# Editing a minibinder against a Paenibacillus YolD-like protein

The target was a YolD-like family protein from Paenibacillus: MTNMLRSQIEYWFNSKTLLTIKILNAKGKEESLHGRIISYEPESNNILFYEDDFKRVDNILLSEILNVETS

We began with this 90-residue minibinder: SEEERVKARLREKLRNFVEYYAPRLAGLSGEVGRAFEAAMRYINGEAGFDEVMAEVERAIKELEKEKDPQLKLAHLAFMGIANVVEKINQ

Backbone model:
């Protein structure tokens, strides 16, 4: 289980840290998104991620996350 | 086909998302509840793209000026739902 990832996500959600998140998308391709975690709950399997530049909300499953970097 | 497998993954993702948020937010108003019901019907194959997008877009418009934190969360959730539904149908 990815308890360390969940703890990091909770921290970034609470601090509204600007992130670059790399996901495996539905097409099986790596996709990088730039934004902030705007919703996360400890028991959930997803986050809401807001891409500031596009004013777009992404639903991201924790299982889709390959890598996260802070700005 | 590969296209159909991609759409199936997106539908499964949408189901996970809607099933998480609907119980938490559907009771905020009749409009929010109706939009989540449309999303569930869409996921279950009981409604088409036009029906779900009409209801979700209506909810997004109603919610865009709301200041209450839970209504703002519902607004973001429906923006995410619309995003996934559009990807399924492109």
């Amino acid at each position: 289980m990815t308890n360390m990832l969940r703890s990091q996500i909770e921290y970034w959600f609470n601090s509204k840290t600007l992130l670059t998140i790399k996901i495996l998308n539905a097409k099986g391709k790596e996709e990088s998104l730039h934004g902030r975690i705007i919703s996360y709950e400890p028991e959930s399997n997803n986050i809401l991620f807001y891409e500031d530049d596009f004013k777009r909300v992404d639903n991201i499953l924790l299982s889709e996350i390959l890598n996260v970097e802070t700005s | 086909s590969e296209e159909e497998r991609v759409k199936a993954r997106l539908r499964e993702k949408l189901r996970n998302f809607v099933e998480y948020y609907a119980p938490r937010l559907a009771g905020l108003s009749g409009e929010v509840g109706r939009a989540f019901e449309a999303a569930m019907r869409y996921i279950n194959g009981e409604a088409g793209f036009d029906e779900v997008m009409a209801e979700v877009e209506r909810a997004i418009k109603e919610l865009e000026k709301e200041k209450d934190p839970q209504l703002k969360l519902a607004h973001l959730a429906f923006m995410g739902i619309a995003n996934v539904v559009e990807k399924i149908n492109q």

Every structure here, and every gain, loss or tie, was computed rather than measured.

## Leucine 10 to lysine

Changing leucine 10 to lysine left predicted affinity about level. Both side chains lay against the target's loop residue Ala26 from the binder's first helix. Elsewhere, binder Lys87 gained a salt bridge to target Asp58, while binder Tyr21 lost a hydrogen bond to target Ser39, perhaps an even trade. The starting design remained the parent sequence.

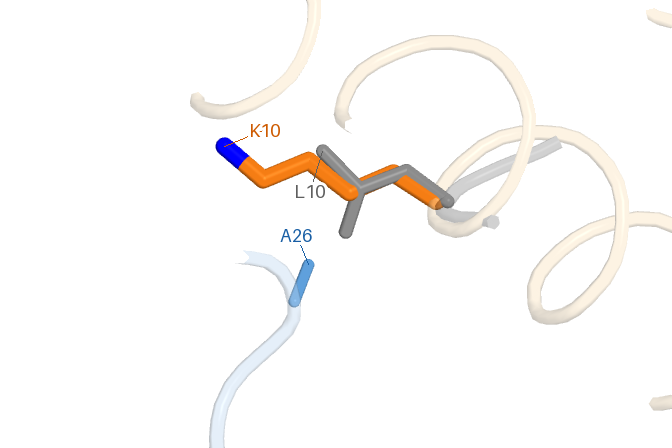
Leucine 10 to lysine beside target Ala26, with the old side chain gray, the new one orange and target residues blue. Each close-up shows one of several predicted models, with close polar atoms joined by dashes; some don't hold up in repeat predictions, and the text doesn't count them.

## Phenylalanine 17 to asparagine, leucine 76 to threonine

With phenylalanine 17 to asparagine and leucine 76 to threonine, predicted affinity fell steeply. Phe17 had rested on target Leu48 and Asn59, and Leu76, in the fourth helix, on target Ile38. The variant could not be placed reliably. Both replacements were smaller and more polar, so lost hydrophobic contact was a likely cause.

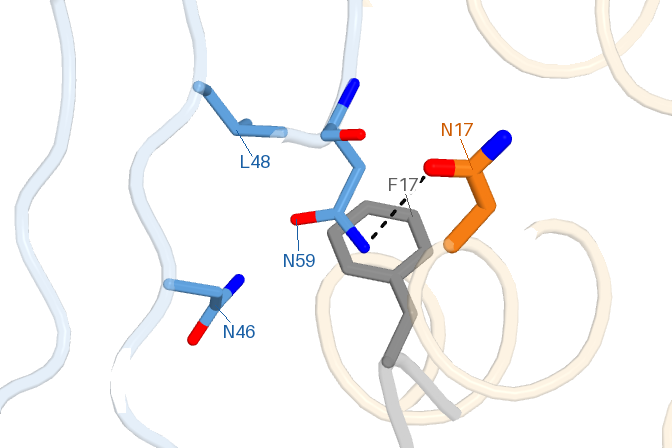
Phenylalanine 17 to asparagine, with target Asn46, Leu48 and Asn59.

## Lysine 13 to asparagine

Lysine 13 to asparagine was expected to hurt binding badly. The lysine had hydrogen-bonded to the backbone of target Asn59, lain along Asn59, Leu61 and Glu64, and formed a salt bridge with Glu64. No dependable complex emerged, presumably because asparagine lacked both the reach and the charge.

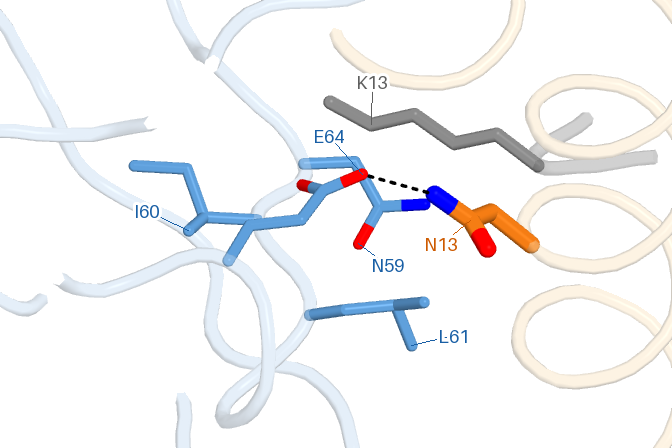
Lysine 13 to asparagine, with target Asn59, Ile60, Leu61 and Glu64.

## Lysine 13 to aspartate

Lysine 13 to aspartate ranked much lower than the parent sequence, with an uncertain binding position. Aspartate may have repelled target Glu64, but neutral asparagine had fared poorly too, so losing the long, positive side chain was the simpler explanation.

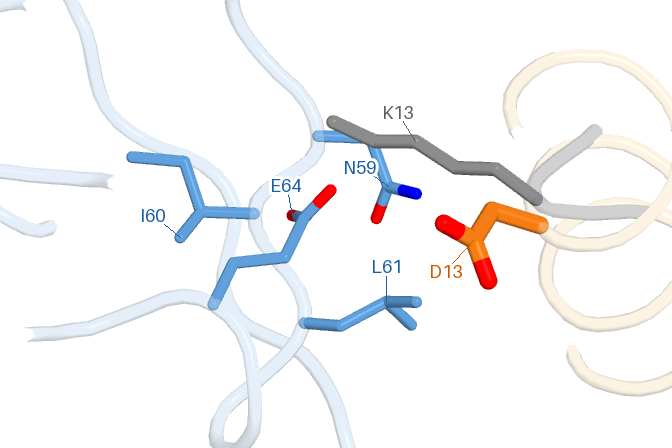
Lysine 13 to aspartate, overlaid on the parent's pose, with target Asn59, Ile60, Leu61 and Glu64.

## Glycine 45 to lysine

Predicted affinity increased with glycine 45 to lysine. In this binder loop, neither residue made lasting contact with the target. Binder Lys13 even lost touch with target Leu61, and binder Tyr21 lost its bond to target Ser39, so the contacts did not explain the gain. This variant became the parent sequence.

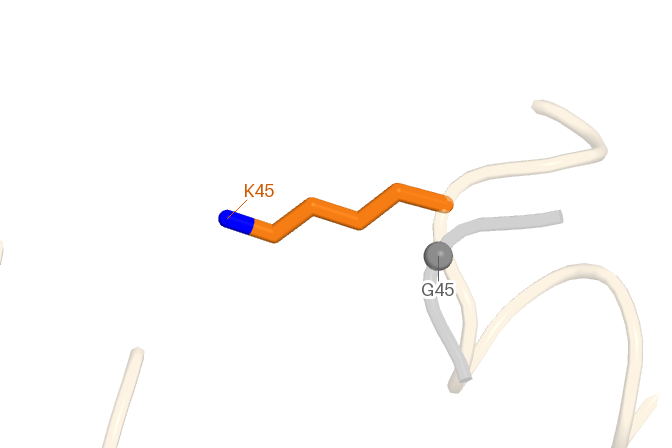
Glycine 45 to lysine, with no target residue near enough to draw.

## Phenylalanine 17 to tyrosine

Phenylalanine 17 to tyrosine brought a large decrease in predicted affinity. Both rings sat against target Leu48 and Asn59, and the added hydroxyl gained no hydrogen bond to the target. Burying an unpaired polar group is costly, which suggested that this site preferred a purely nonpolar ring.

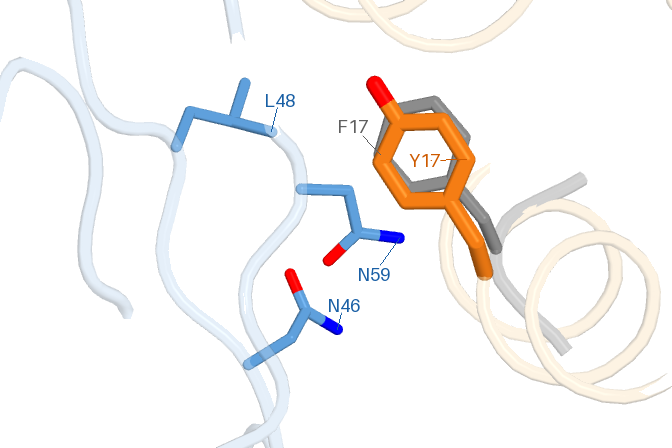
Phenylalanine 17 to tyrosine, with target Asn46, Leu48 and Asn59.

## Leucine 76 to lysine

Next came leucine 76 to lysine, and predicted affinity fell sharply. Lysine kept leucine's contact with target Ile38 and added a hydrogen bond to its backbone. That bond apparently could not compensate for replacing a compact hydrophobic side chain with a flexible, charged one.

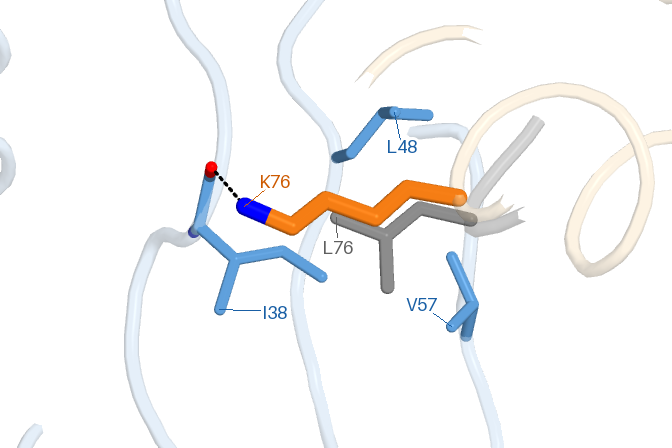
Leucine 76 to lysine, with target Ile38, Leu48 and Val57.

## Arginine 9 to tryptophan

Arginine 9 to tryptophan ranked far lower. Arginine had donated a hydrogen bond to the backbone of target Ala26. Tryptophan instead leaned on target Ala26 and Glu64, and binder Lys13 regained target Leu61. The extra contact seemed a poor substitute for the bond and the positive charge.

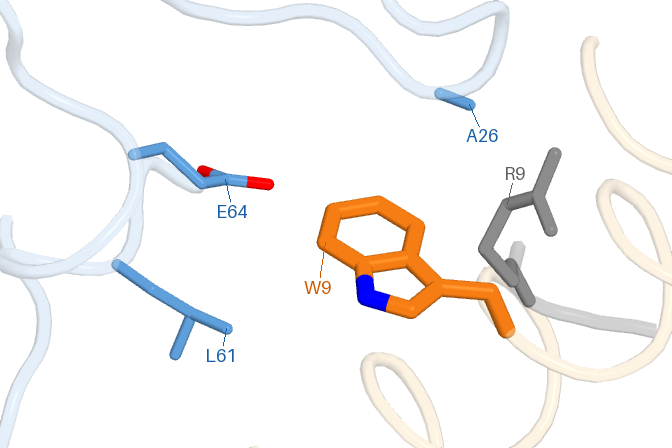
Arginine 9 to tryptophan, with target Ala26, Leu61 and Glu64.

## Leucine 10 to tyrosine, leucine 76 to methionine

Together, leucine 10 to tyrosine and leucine 76 to methionine were expected to hurt considerably. Like the leucines, Tyr10 met target Ala26 and Met76 met target Ile38, while binder Phe17 added target Asn46. These contacts accounted for little of the drop, and neither edit could be singled out.

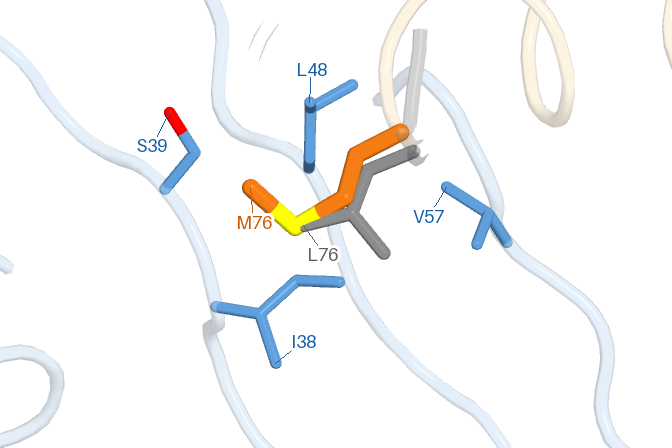
Leucine 76 to methionine, with target Ile38, Ser39, Leu48 and Val57.

## Leucine 73 to glutamine, asparagine 83 to glutamate

Predicted affinity decreased greatly with leucine 73 to glutamine and asparagine 83 to glutamate. Leu73 had only grazed target Ser39, Glu41 and Leu48. Asn83 had lain against target Arg56 and hydrogen-bonded to Asp58 and the Val57 backbone. The variant had no trustworthy placement. Glutamate cannot donate hydrogen bonds as an amide does and might have repelled Asp58, though Gln73 could have contributed.

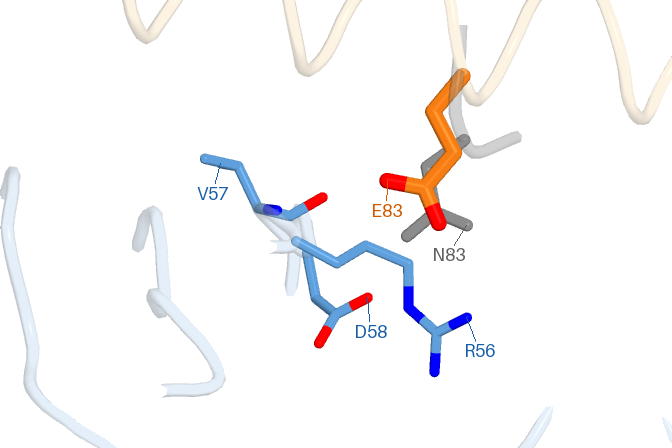
Asparagine 83 to glutamate, with target Arg56, Val57 and Asp58.

## Tyrosine 20 to glutamate, methionine 79 to isoleucine

The variant with tyrosine 20 to glutamate and methionine 79 to isoleucine ranked far below the parent sequence. Tyr20 had covered target Glu41 and Ser44, hydrogen-bonding to Glu41, and Met79 had rested on target Val57. The new arrangement was unresolved. Either an acid facing Glu41 or a branched side chain fitting poorly against Val57 could have been responsible.

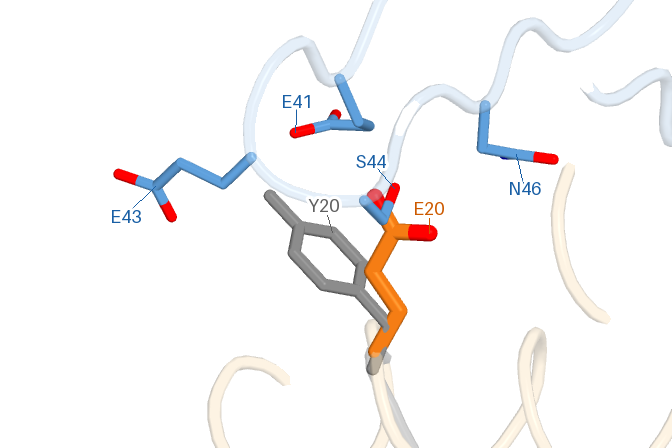
Tyrosine 20 to glutamate, overlaid on the parent's pose, with target Glu41, Glu43, Ser44 and Asn46.

## Valine 6 to alanine, arginine 24 to asparagine

Valine 6 to alanine, paired with arginine 24 to asparagine, caused a large fall in predicted affinity. Val6 had nestled against target Ala26 and Lys27, and Arg24 had formed a salt bridge with target Glu43. Shortening both may have loosened the first helix at two distant points, but no reliable complex was available to show it.

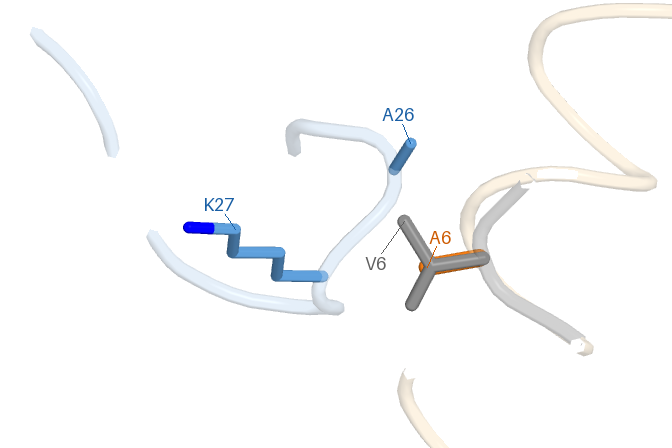
Valine 6 to alanine, overlaid on the parent's pose, with target Ala26 and Lys27.

## Leucine 10 to arginine, glutamate 19 to arginine

With leucine 10 to arginine and glutamate 19 to arginine, predicted affinity rose. Arg10 kept the contact with target Ala26, and position 19 had no consistent partner before or after. Binder Lys13 recovered target Leu61, and binder Lys87 formed a salt bridge with target Asp58. Added positive charge may have suited the target's acidic residues, though the edits were not tested separately. Both entered the parent sequence.

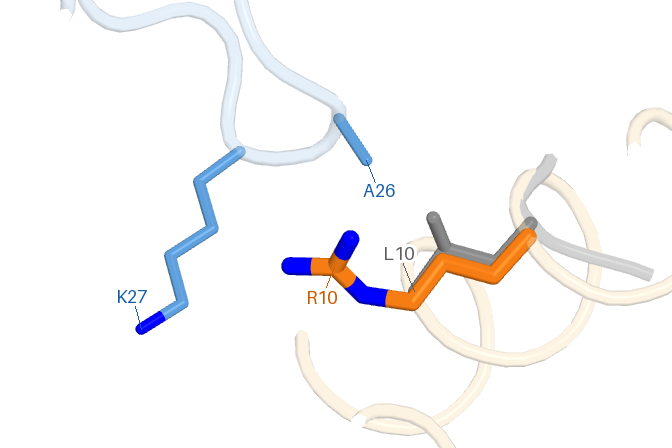
Leucine 10 to arginine, with target Ala26 and Lys27.

## Alanine 77 to glutamate

Alanine 77 to glutamate was expected to hurt severely. Alanine had just brushed target Leu48, and the variant found no convincing position on the target. A larger, charged group probably did not fit beside that hydrophobic residue.

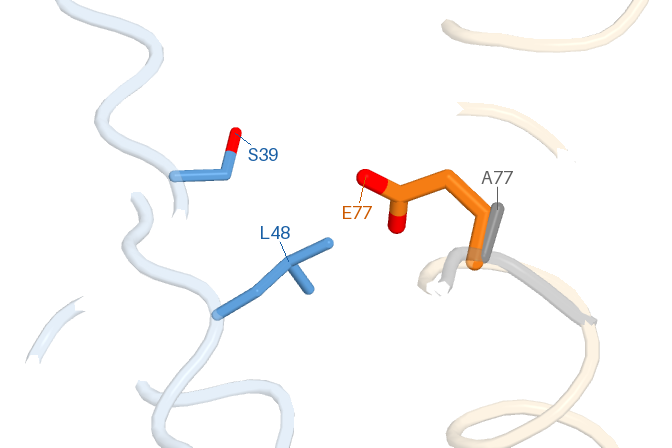
Alanine 77 to glutamate, overlaid on the parent's pose, with target Ser39 and Leu48.

## Glutamate 2 to leucine, arginine 10 to lysine

Combining glutamate 2 to leucine with arginine 10 to lysine decreased predicted affinity substantially. Glu2 had lightly touched target Lys27, whereas Leu2 made no lasting contact. Lys10 stayed against target Ala26, which binder Arg9 now also lay against, and binder Lys13 lost target Leu61. These modest shifts left the large drop unexplained.

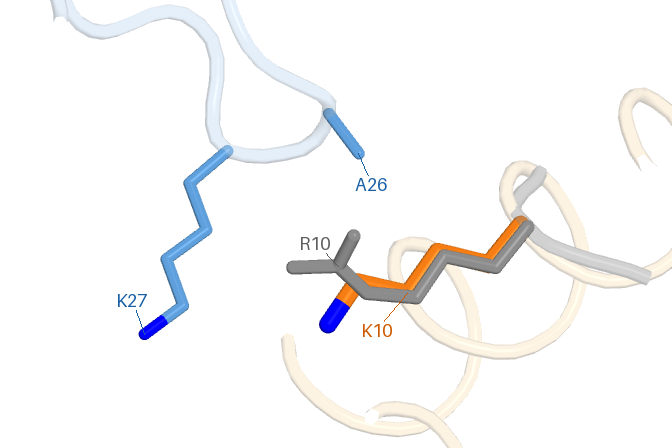
Arginine 10 to lysine, with target Ala26 and Lys27.

## Leucine 76 to aspartate, alanine 77 to methionine

Leucine 76 to aspartate with alanine 77 to methionine ranked much lower. The original residues had faced target Ile38 and Leu48, respectively, and their replacements could not be located with confidence. Losing leucine, crowding position 77, or both would have been consistent with the earlier variants.

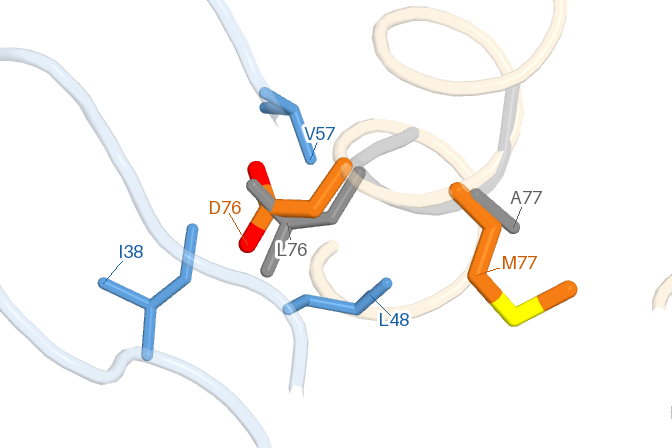
Leucine 76 to aspartate and alanine 77 to methionine, overlaid on the parent's pose, with target Ile38, Leu48 and Val57.

## Glutamate 2 to asparagine, methionine 79 to phenylalanine

Predicted affinity fell a long way with glutamate 2 to asparagine and methionine 79 to phenylalanine. Glu2 had skimmed target Lys27 and Met79 had pressed against target Val57, but the variant's placement was doubtful. A rigid ring might have fitted less well than flexible methionine, although neither position was ever edited alone.

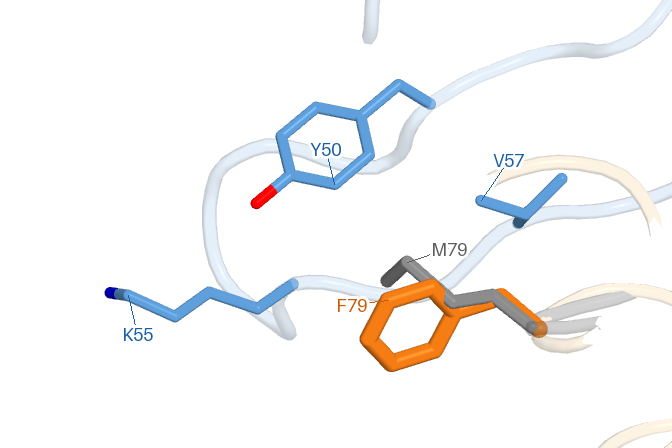
Methionine 79 to phenylalanine, overlaid on the parent's pose, with target Tyr50, Lys55 and Val57.

## Glycine 80 to alanine

For glycine 80 to alanine, predicted affinity increased. Glycine had scarcely reached target Val57, whereas alanine settled against it. The methyl group probably filled a small gap, and may also have steadied the fourth helix, since alanine favors helices more than glycine does. This edit was kept.

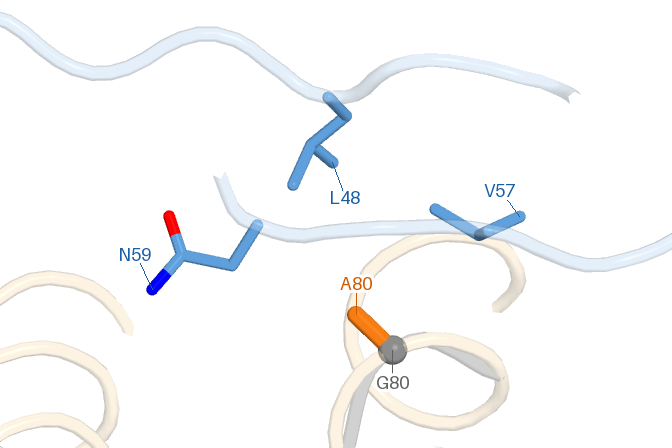
Glycine 80 to alanine, with target Leu48, Val57 and Asn59.

## What this target wanted from a binder

That last variant was the best overall, carrying Arg10, Arg19, Lys45 and Ala80. It had a confidently modelled interface and far higher predicted affinity than the starting design.

Its sequence was: SEEERVKARRREKLRNFVRYYAPRLAGLSGEVGRAFEAAMRYINKEAGFDEVMAEVERAIKELEKEKDPQLKLAHLAFMAIANVVEKINQ

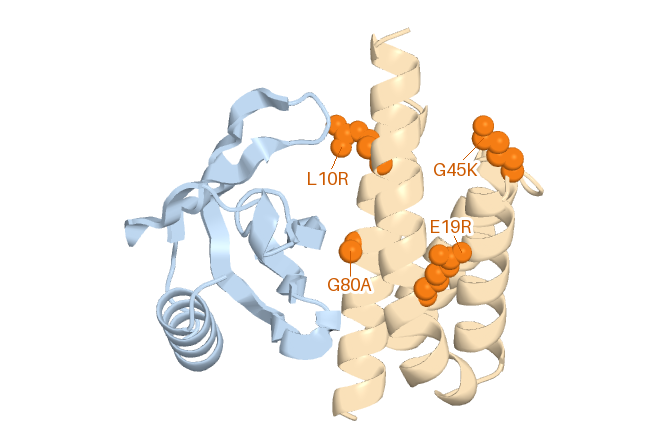
The final complex, with the target pale blue, the binder pale orange and side chains that differ from the start as orange spheres.

The predictions favored nonpolar side chains against the target's strands: binder Phe17 on Leu48, Leu76 on Ile38, and Met79 and Ala80 on Val57, with a small Ala77 alongside.

Around these, they favored long positive residues and hydrogen-bond donors. Binder Lys13 paired with target Glu64 and the Asn59 backbone, and binder Arg9 bonded to the target's Ala26 backbone, with binder Val6 and Arg10 against the same loop. Binder Tyr20, Tyr21 and Arg24 engaged target Glu41, Asn46 and Glu43, respectively, while binder Asn83 and Lys87 held target Asp58. Of these binder positions, only 9, 10 and 13 were edited alone, so support for the rest was weaker.

The clearest things to avoid, according to the predictions, were a short residue at binder position 13, tryptophan at 9, a hydroxyl on the ring at 17, lysine at 76 and glutamate at 77. An extra contact or hydrogen bond did not rescue a side chain that seemed ill suited to its surroundings.